# An antibody Fv against the bacterial Death on curing protein

## The starting design and its footprint

The starting design is an antibody Fv of 223 residues, modelled against the bacterial Death on curing protein.

Target sequence: MSEPRWLTRLMIDTIHAELIAEHGGAHSLREGGDQLVGSALDRPRNRLAYVPDADIASLTAALLFGLVKNHGYVDGNKRVGFASAATFLLLNGRLLTASEVEAYDAVIAITQDRLTEDGLTGWLRQHTTG

Starting design: VH: QVQLQESGPGLVAPSQSLSITCTVSGFSLTSYVINWVRQPPGKGLEWLGMIDSDDRTYYNSALKSRLSISKDNSKSQVFLKMNSLHTDDTARYYCARNADGFMAYWGQGTTLTVSS VL: DIVLTQSPASLSASVGETVTITCRASGNVQFALAWYQQKQGKSPQLLVYYISILADGVPSRFSGSGSGTQYSLKINSLQPDDFGSYYCQHLYTLPLTFGGGTKLEIK

Predicted starting complex, target first:
Amino acid sequence: MSEPRWLTRLMIDTIHAELIAEHGGAHSLREGGDQLVGSALDRPRNRLAYVPDADIASLTAALLFGLVKNHGYVDGNKRVGFASAATFLLLNGRLLTASEVEAYDAVIAITQDRLTEDGLTGWLRQHTTG
Amino acid sequence: QVQLQESGPGLVAPSQSLSITCTVSGFSLTSYVINWVRQPPGKGLEWLGMIDSDDRTYYNSALKSRLSISKDNSKSQVFLKMNSLHTDDTARYYCARNADGFMAYWGQGTTLTVSS
Amino acid sequence: DIVLTQSPASLSASVGETVTITCRASGNVQFALAWYQQKQGKSPQLLVYYISILADGVPSRFSGSGSGTQYSLKINSLQPDDFGSYYCQHLYTLPLTFGGGTKLEIK
């Protein structure tokens, strides 16, 4: 039961910059966006503090859901959310088993309020192995 | 030490079925993911699928209708089954174990020839 | 599916030379990129993982780099043991895919 290896703010901002370079859009943060990205990044560690037996899927859901819903960047929040979640899993020795289509559908469902954070946790448990 | 060894029939006729066994040692199948990868003669590597520690299976969608992966934890064996063989299925078949998500340990492979 | 396109498909070089092999992904694979070495008649061996981390026992003359959709494997000061085929692989989403390979031959 080792402590997770955590994403840093630099890692998430780097992921964002690369995805904007690839797909286009504005690199900038929204007004208050720095705090919104920081809040989302803090969610996994905060969850582990309150729920010490939280599994990696629950922590990943906190990160992904937070990045997508907090919407701290002007553009790229969905892509950053998913890419950061995948990176967090791999950093902790886990493999994401979703296809590109399954991943897209899950993230879209978050933005449309059709998938809750608890639902996302369940989805990640089904799509994480390692 | 971690070891994987594939064994199979060698030669099979078209339209028949294949069963290849990966026998492992030095680790428990209840703790690690096993991948299947093939390599046609003179060509590159193709991921076929994997089975995880909880017996969940994942397949390359191009081959999914013909593939089945299973395992017997007590015998330390993983099985690849493929139906409706074609000559294009001629390849060297490998099993490989993950370490930290990456395929760090490979068997020596076993060659399957599909020919009438 | 994420497609990995390696270049060159084949390469001839002399012992002592430095070579670079590239792998272009059809979409960003973040840190989920590995390189494998396959010597003639042998199984693939993990060479580099997480873009740039050398697997155990791999000499420091190998290095991996890249970000976004462009990744490279560099081999400094080629040795006779380095000739063979090299494959990149991603583990970002399913299916897992390999590049088409680069065959490195002695000149």
């Amino acid at each position: 039961m080792s402590e997770p290896r955590w994403l840093t703010r630099l890692m998430i901002d780097t992921i964002h910059a690369e995805l904007i370079a690839e797909h286009g859009g504005a690199h900038s943060l929204r007004e208050g966006g720095d705090q919104l990205v920081g809040s989302a990044l803090d969610r996994p560690r905060n969850r582990l503090a309150y729920v010490p037996d939280a599994d990696i899927a629950s922590l990943t859901a906190a990160l992904l859901f937070g990045l997508v819903k907090n919407h701290g960047y002007v553009d790229g929040n969905k892509r950053v959310g998913f890419a950061s979640a995948a990176t967090f899993l791999l950093l902790n020795g886990r493999l994401l088993t979703a296809s590109e289509v399954e991943a897209y559908d899950a993230v879209i469902a978050i933005t449309q309020d059709r998938l809750t954070e608890d639902g996302l946790t369940g989805w990640l448990r089904q799509h994480t192995t390692g | 030490q971690v070891q994987l060894q594939e064994s199979g029939p060698g030669l099979v006729a078209p339209s028949q079925s294949l069963s290849i066994t990966c026998t492992v040692s030095g680790f428990s199948l209840t703790s690690y993911v096993i991948n299947w990868v093939r390599q046609p003669p003179g060509k590159g590597l193709e991921w076929l699928g994997m089975i995880d520690s909880d017996d969940r299976t994942y397949y390359n969608s191009a081959l999914k209708s013909r593939l089945s992966i299973s395992k017997d934890n007590s015998k330390s064996q993983v099985f690849l089954k493929m139906n409706s063989l074609h000559t294009d299925d001629t390849a060297r078949y490998y099993c490989a174990r993950n370490a930290d998500g990456f395929m760090a340990y490979w068997g020596q492979g076993t060659t399957l020839t599909v020919s009438s | 599916d994420i497609v990995l396109t390696q270049s060159p498909a084949s390469l001839s070089a002399s012992v002592g030379e430095t070579v670079t092999i590239t792998c272009r992904a059809s979409g960003n694979v973040q840190f989920a990129l590995a390189w494998y070495q396959q010597k003639q008649g042998k199984s693939p061996q993990l060479l580099v993982y997480y873009i740039s981390i050398l697997a155990d026992g791999v000499p420091s003359r190998f290095s991996g780099s890249g970000s976004g959709t462009q990744y490279s494997l560099k081999i400094n000061s080629l040795q006779p043991d380095d000739f063979g085929s090299y494959y990149c692989q991603h583990l970002y989403t399913l299916p897992l895919t390999f590049g088409g390979g680069t065959k490195l031959e002695i000149k």

Every effect described here rests on how a structure prediction model scores the interface, so structures and outcomes alike are computed, not measured. Numbering runs sequentially along each chain and follows no antibody scheme. Binder residues are marked heavy or light, and all others belong to the target.

The light chain lies across the target's helices. In CDR-L1, light N28, Q30 and F31 meet a surface that includes target M11, I15, L19, A83 and T87, while the nearby framework touches target E18. Light Y50 in CDR-L2 rests on target L90 and L91. CDR-L3 spans the helix at target F82, A83 and A86 and the loop from target L95 to E100.

The heavy chain covers the neighbouring surface. Heavy F102 meets target L90, heavy M50 and Y58 lie on target L95 and T97, and heavy R56 hydrogen-bonds to the backbone of target R125 and T128.

Each candidate is made from, and compared with, the best design so far, called the reference.

## The light-chain loops and their heavy-chain neighbours

The first candidate carries light Y92M, in CDR-L3, where the tyrosine lies against target F82, A83 and A86. The mutation is predicted to strengthen binding, and the candidate becomes the reference. Methionine stays on the two alanines. Elsewhere, light N28 gains a hydrogen bond to target E22, light T69 meets that same glutamate, and light Y50 bonds to the backbone of target L91. A flexible nonpolar chain may fit this shallow patch better than a rigid ring, letting the rest of the light chain settle.

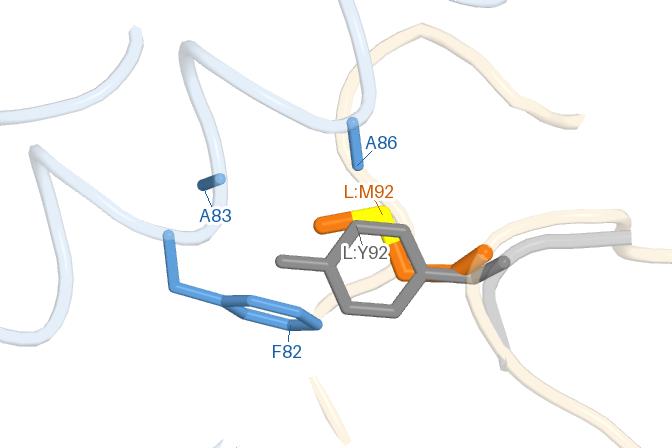
Light Y92M beside target F82, A83 and A86, with the old side chain in gray, the new one in orange and target residues in blue. Dashes in these pictures mark polar contacts in a single prediction; a bond that most other predictions lack is treated as absent in the text.

Heavy V33I lengthens a CDR-H1 side chain that only grazes target T129 and G130. Computed binding is about the same, so the reference stands. Isoleucine reaches target T129 and light F31 picks up target T14, but light D1 and I2 lose target E100 and light T69 loses target E22. The gains and losses may simply cancel.

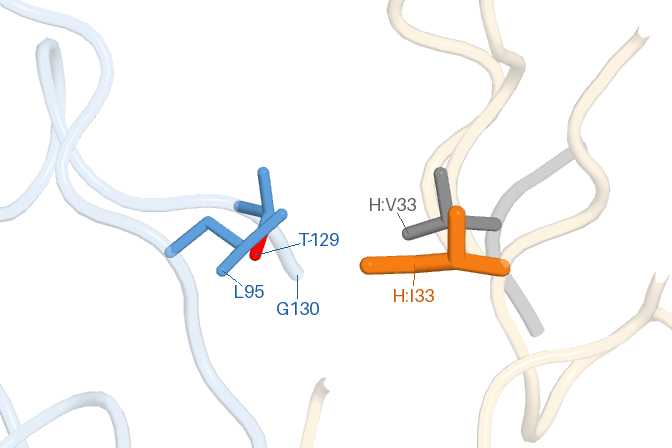
Heavy V33I with target L95, T129 and G130.

Light Q30S shortens a CDR-L1 residue that presses on target I15 and A83. Computed binding goes up, and this candidate takes over as the reference. Serine makes only glancing contact, but light F31 now extends to target T14 and heavy D100 forms a salt bridge with target R5. Since the new residue itself touches so little, the likely benefit is the removal of a long polar side chain from a largely nonpolar spot between helices.

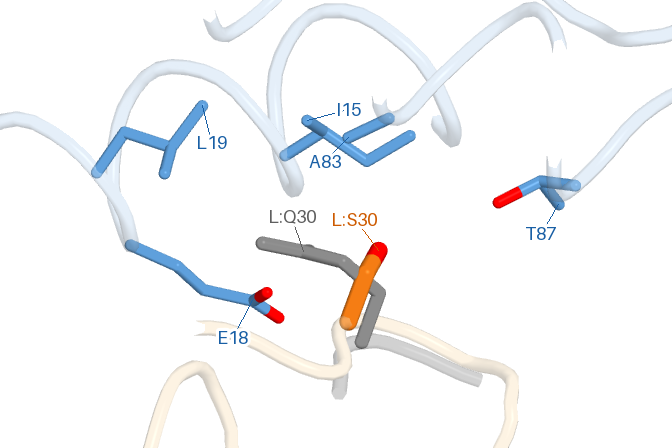
Light Q30S among target I15, E18, L19, A83 and T87.

The next candidate combines heavy F102W with light N28H. The CDR-H3 phenylalanine sits on target L90, and the CDR-L1 asparagine touches target L19 and hydrogen-bonds to target E22. The pair is superior by the score, and both mutations pass into the reference. Tryptophan stays on target L90, while histidine keeps target L19 and bonds to target E18 instead. A broader ring over the leucine could help, as could the new polar pairing, but neither mutation is tested alone. The salt bridge from heavy D100 to target R5 disappears, so the gain does not rely on it.

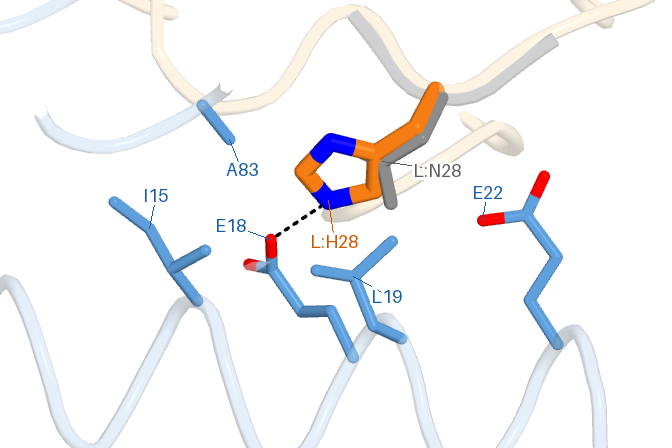
Light N28H with target I15, E18, L19, E22 and A83.

## Hydrophobic contacts of the light chain

Light L94V trims a CDR-L3 leucine that rests on target T97 and forms a main-chain hydrogen bond with target A98. The mutation is predicted to be harmless, but it brings no gain and is not kept. Valine preserves both interactions, which makes sense for a bond that involves no side chain. Heavy M50 gains target T129, and light H28 loses its bond to target E18.

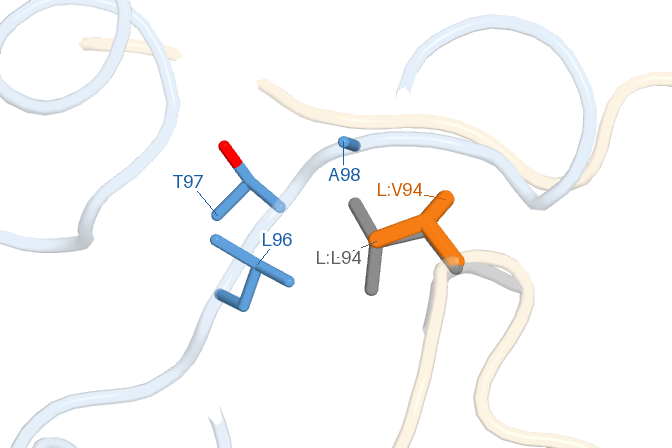
Light L94V next to target L96, T97 and A98.

In CDR-L1, light F31L replaces a ring that covers target M11, T14, I15 and T87. Predicted binding hardly moves, and the reference is unchanged. Leucine holds only target T87, light M92 loses a contact it has in the reference with target F82, and the light H28 bond is again absent. The ring's broad footprint apparently contributes less than its size suggests.

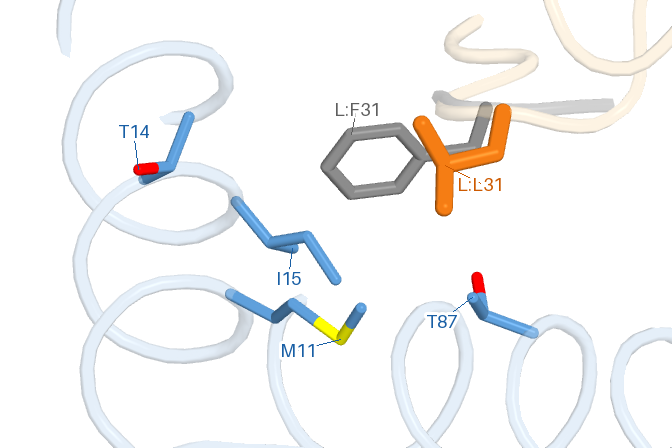
Light F31L facing target M11, T14, I15 and T87.

Light Y50V changes the CDR-L2 tyrosine, which lies on target L90 and L91 and hydrogen-bonds to the backbone of both. This is predicted to weaken binding sharply, and the tyrosine stays. Valine makes no lasting contact with the target, and light H28 also loses its bond. Tyrosine probably suits this site because its ring covers the leucines while its hydroxyl can reach backbone groups at the end of the helix. Valine is too short for the first role and has no polar group for the second.

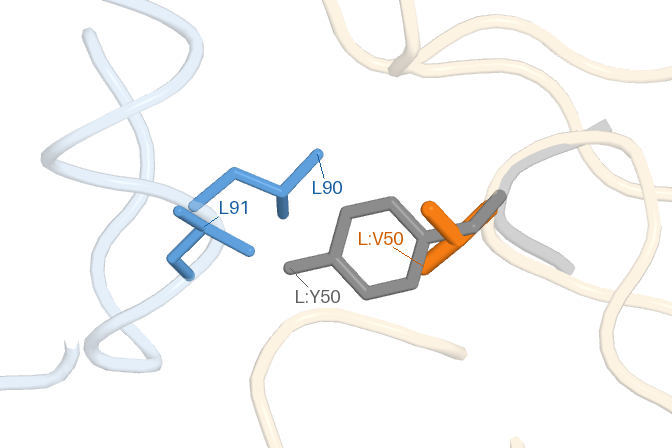
Light Y50V beside target L90 and L91.

## CDR-H2, CDR-H3 and the helical face

Heavy D52I/light F31R alters two separate patches. The CDR-H2 aspartate hydrogen-bonds to the backbone of target G130, and the phenylalanine covers target M11, T14, I15 and T87. The candidate scores level with the reference and is set aside. Isoleucine leans on target T129, and arginine trades the ring's contacts for a salt bridge with target E18. Among other shifts, heavy M50 moves from target L95 to T97, heavy S53 loses its bond to target G130, and light Y50 loses its bond to target L90. Both patches seem adaptable, although opposing effects could be hidden in the pair.

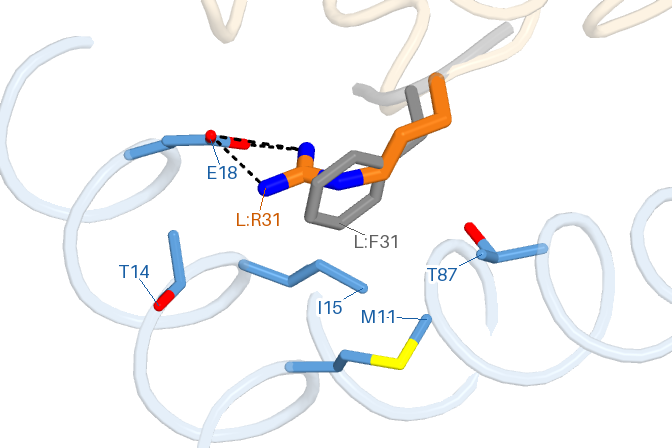
Light F31R with target M11, T14, I15, E18 and T87.

Heavy D54G removes a CDR-H2 side chain that just brushes target G130. No real change in binding is predicted, and the mutation is dropped. Glycine has no stable contact, while heavy R56 adds a bond to the backbone of target Q126. The aspartate is probably too peripheral to matter much.

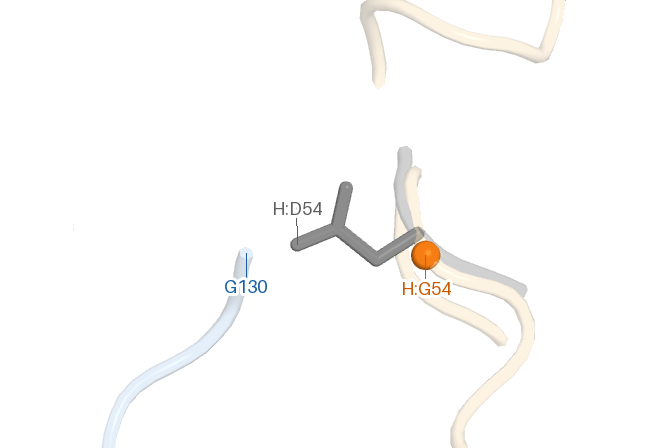
Heavy D54G near target G130.

Heavy G101S adds a small side chain in CDR-H3, where the glycine comes lightly against target L90, G93 and L95. Computed binding holds steady, leaving the reference in place. Serine touches target L95 and hydrogen-bonds to the backbone of target R94, while the light H28 bond lapses. There seems to be room for a small neutral group, though no reward for it.

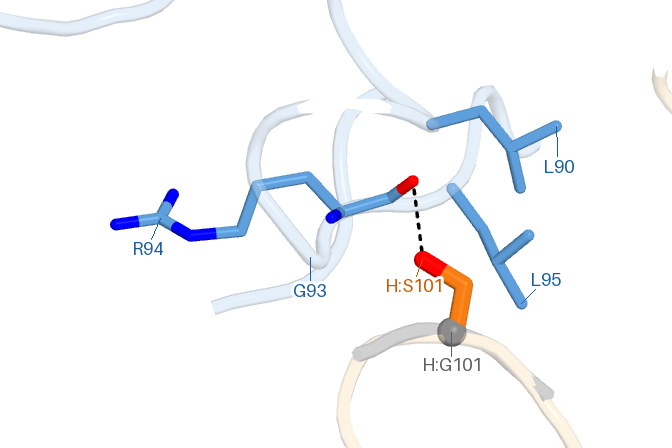
Heavy G101S among target L90, G93, R94 and L95.

Heavy G101D puts an acid in place of the same glycine, beside target L90, G93 and L95. It is predicted to be very harmful and is not carried forward. The model cannot place this candidate on the target with confidence, so its contacts are unknown. Given that serine is accepted, a plausible cause is aspartate's extra bulk or its charge, which would be confined among leucines and backbone carbonyls.

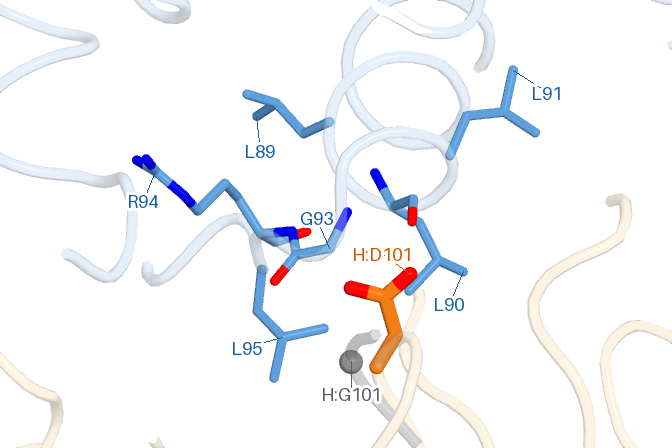
Heavy G101D laid onto the pose of the earlier design, with target L89, L90, L91, G93, R94 and L95.

## Around target L95 and T97

Heavy Y58A/light F31L takes away two rings: the CDR-H2 tyrosine on target T97 and the phenylalanine on target M11, T14, I15 and T87. The score barely changes, and neither mutation is kept. Alanine no longer reaches the target, and leucine again keeps only target T87. Heavy M50 leaves target L95 for T97 and T129, perhaps covering for the missing tyrosine. Because light F31L is also neutral alone, the ring of heavy Y58 looks dispensable.

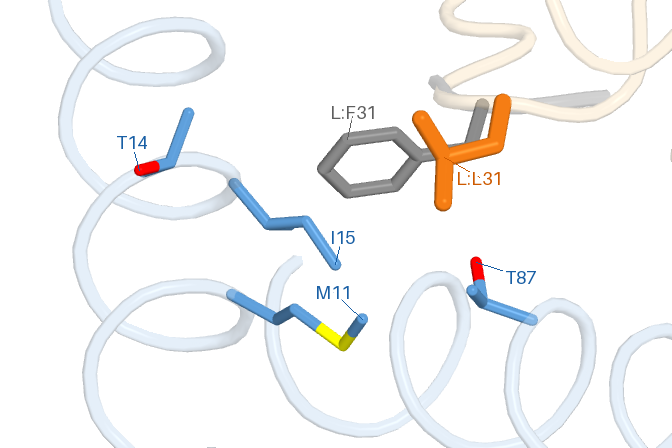
Light F31L with target M11, T14, I15 and T87.

Light L94F enlarges the leucine that sits on target T97 and bonds through its backbone to target A98. Binding is predicted to stay much as it is, so the leucine remains. Phenylalanine keeps the backbone bond and spreads over target L95, L96 and T97, while heavy M50 loses target L95 and light H28 loses its bond. With valine, leucine and phenylalanine all about equal, the shared main-chain pairing probably matters more than side-chain size.

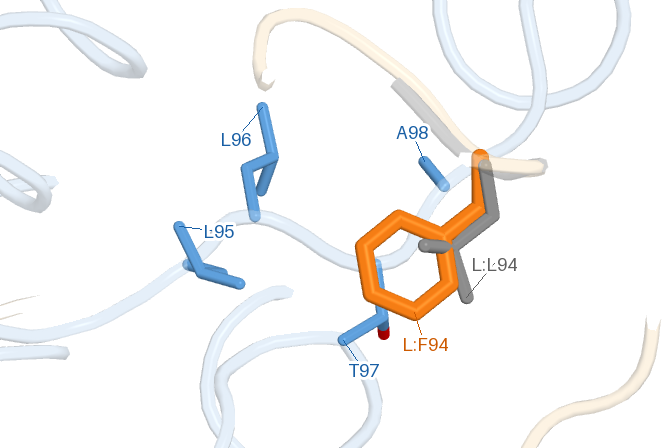
Light L94F along target L95, L96, T97 and A98.

Heavy Y58D/light L91I changes the tyrosine on target T97 together with a CDR-L3 leucine that contacts target L90 and L95. This candidate is inferior by the score, and the reference holds. Both new residues keep the old partners, while heavy V33 gains target T129 and light T69 loses target E22, so the contacts offer little explanation. The earlier alanine result argues against loss of the ring as the cause. The added charge or isoleucine's branched shape could be responsible, but the two cannot be separated.

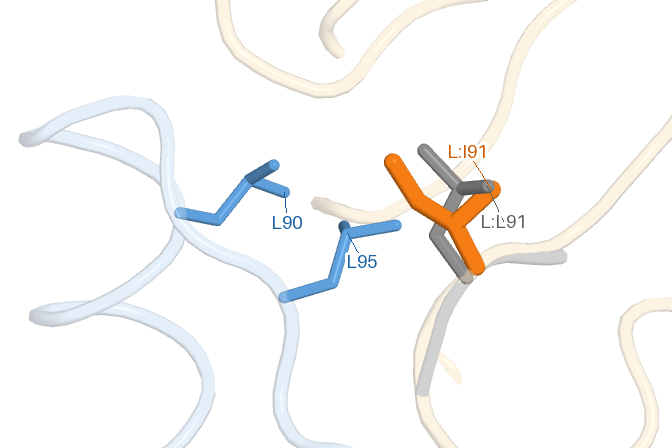
Light L91I against target L90 and L95.

## The target's tail

Heavy S53T/D54E enlarges two CDR-H2 residues. The serine hydrogen-bonds to the backbone of target G130, and the aspartate only skims that residue. The pair is predicted to be neutral and is not adopted. Threonine keeps the bond, and both new side chains lie against the glycine. Extra contact with a chain end, which is probably mobile, seems to be worth little.

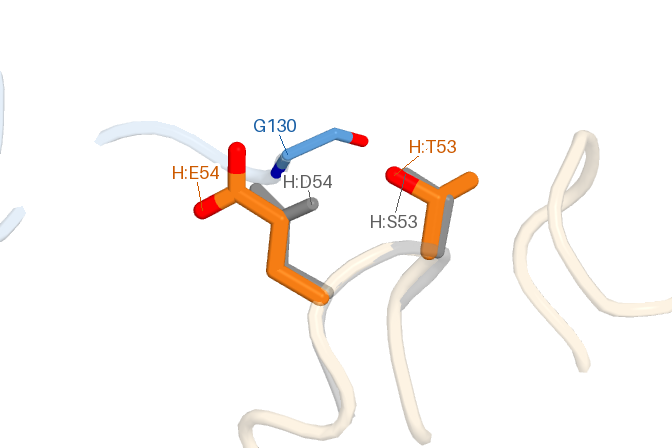
Heavy S53T/D54E at target G130.

Heavy S53T alone changes just the serine bonded to target G130. Computed binding is essentially unaltered, and the reference stays. Threonine again keeps the bond and adds contact with the glycine, as expected when a hydroxyl is retained and a methyl added. The distant light H28 bond drops out once more, with no evident connection to the mutation.

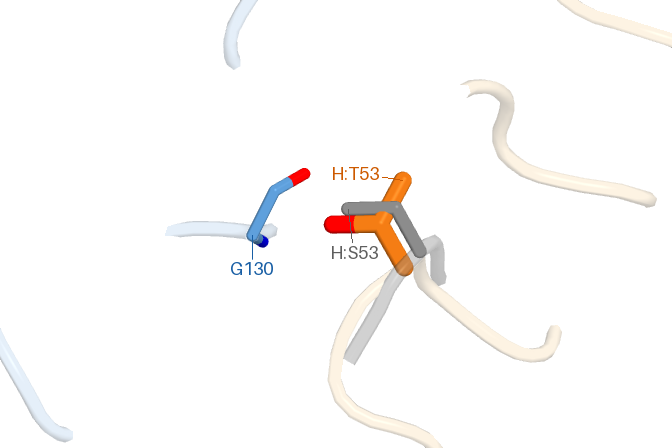
Heavy S53T at target G130.

## The final design and what the target wants

The best design carries light N28H/Q30S/Y92M and heavy F102W. Its predicted binding is far stronger than that of the starting design, and its interface is modelled with confidence.

Final design: VH: QVQLQESGPGLVAPSQSLSITCTVSGFSLTSYVINWVRQPPGKGLEWLGMIDSDDRTYYNSALKSRLSISKDNSKSQVFLKMNSLHTDDTARYYCARNADGWMAYWGQGTTLTVSS VL: DIVLTQSPASLSASVGETVTITCRASGHVSFALAWYQQKQGKSPQLLVYYISILADGVPSRFSGSGSGTQYSLKINSLQPDDFGSYYCQHLMTLPLTFGGGTKLEIK

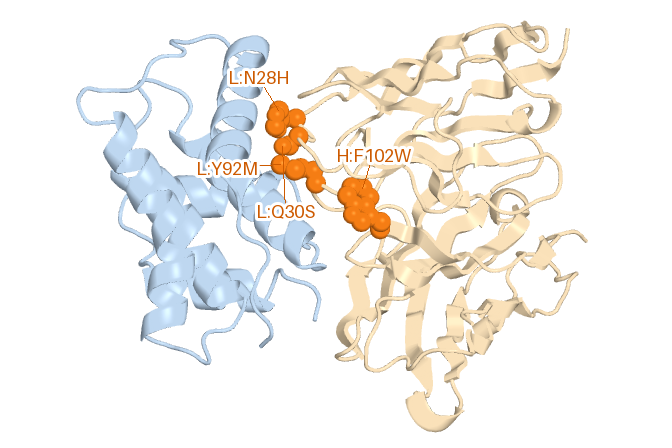
The whole final complex, with the target in pale blue, the binder in pale orange and the side chains that differ from the start as orange spheres.

The predictions favor a binder built around target L90, L91 and L95. Light Y50 is the clearest anchor, offering both a ring for the leucines and hydrogen bonds to their backbone. Leucine at light 91 and tryptophan at heavy 102 complete this hydrophobic cluster, though neither is tested in isolation. Beside them, heavy 101 should stay small and uncharged, as glycine or serine.

On the helical face, the predictions favor modest side chains: serine over glutamine at light 30, and methionine over tyrosine at light 92. Histidine at light 28 is supported only together with heavy W102, and its bond to target E18 is often lost at no predicted cost. Light 94 accepts nonpolar residues of several sizes, all of which keep the backbone pairing with target A98.

Light 31 and the heavy-chain positions facing the target's tail tolerate the changes tried, and added contacts there bring no computed gain. The changes to avoid are shrinking light Y50, placing aspartate at heavy 101, and combining heavy Y58D with light L91I.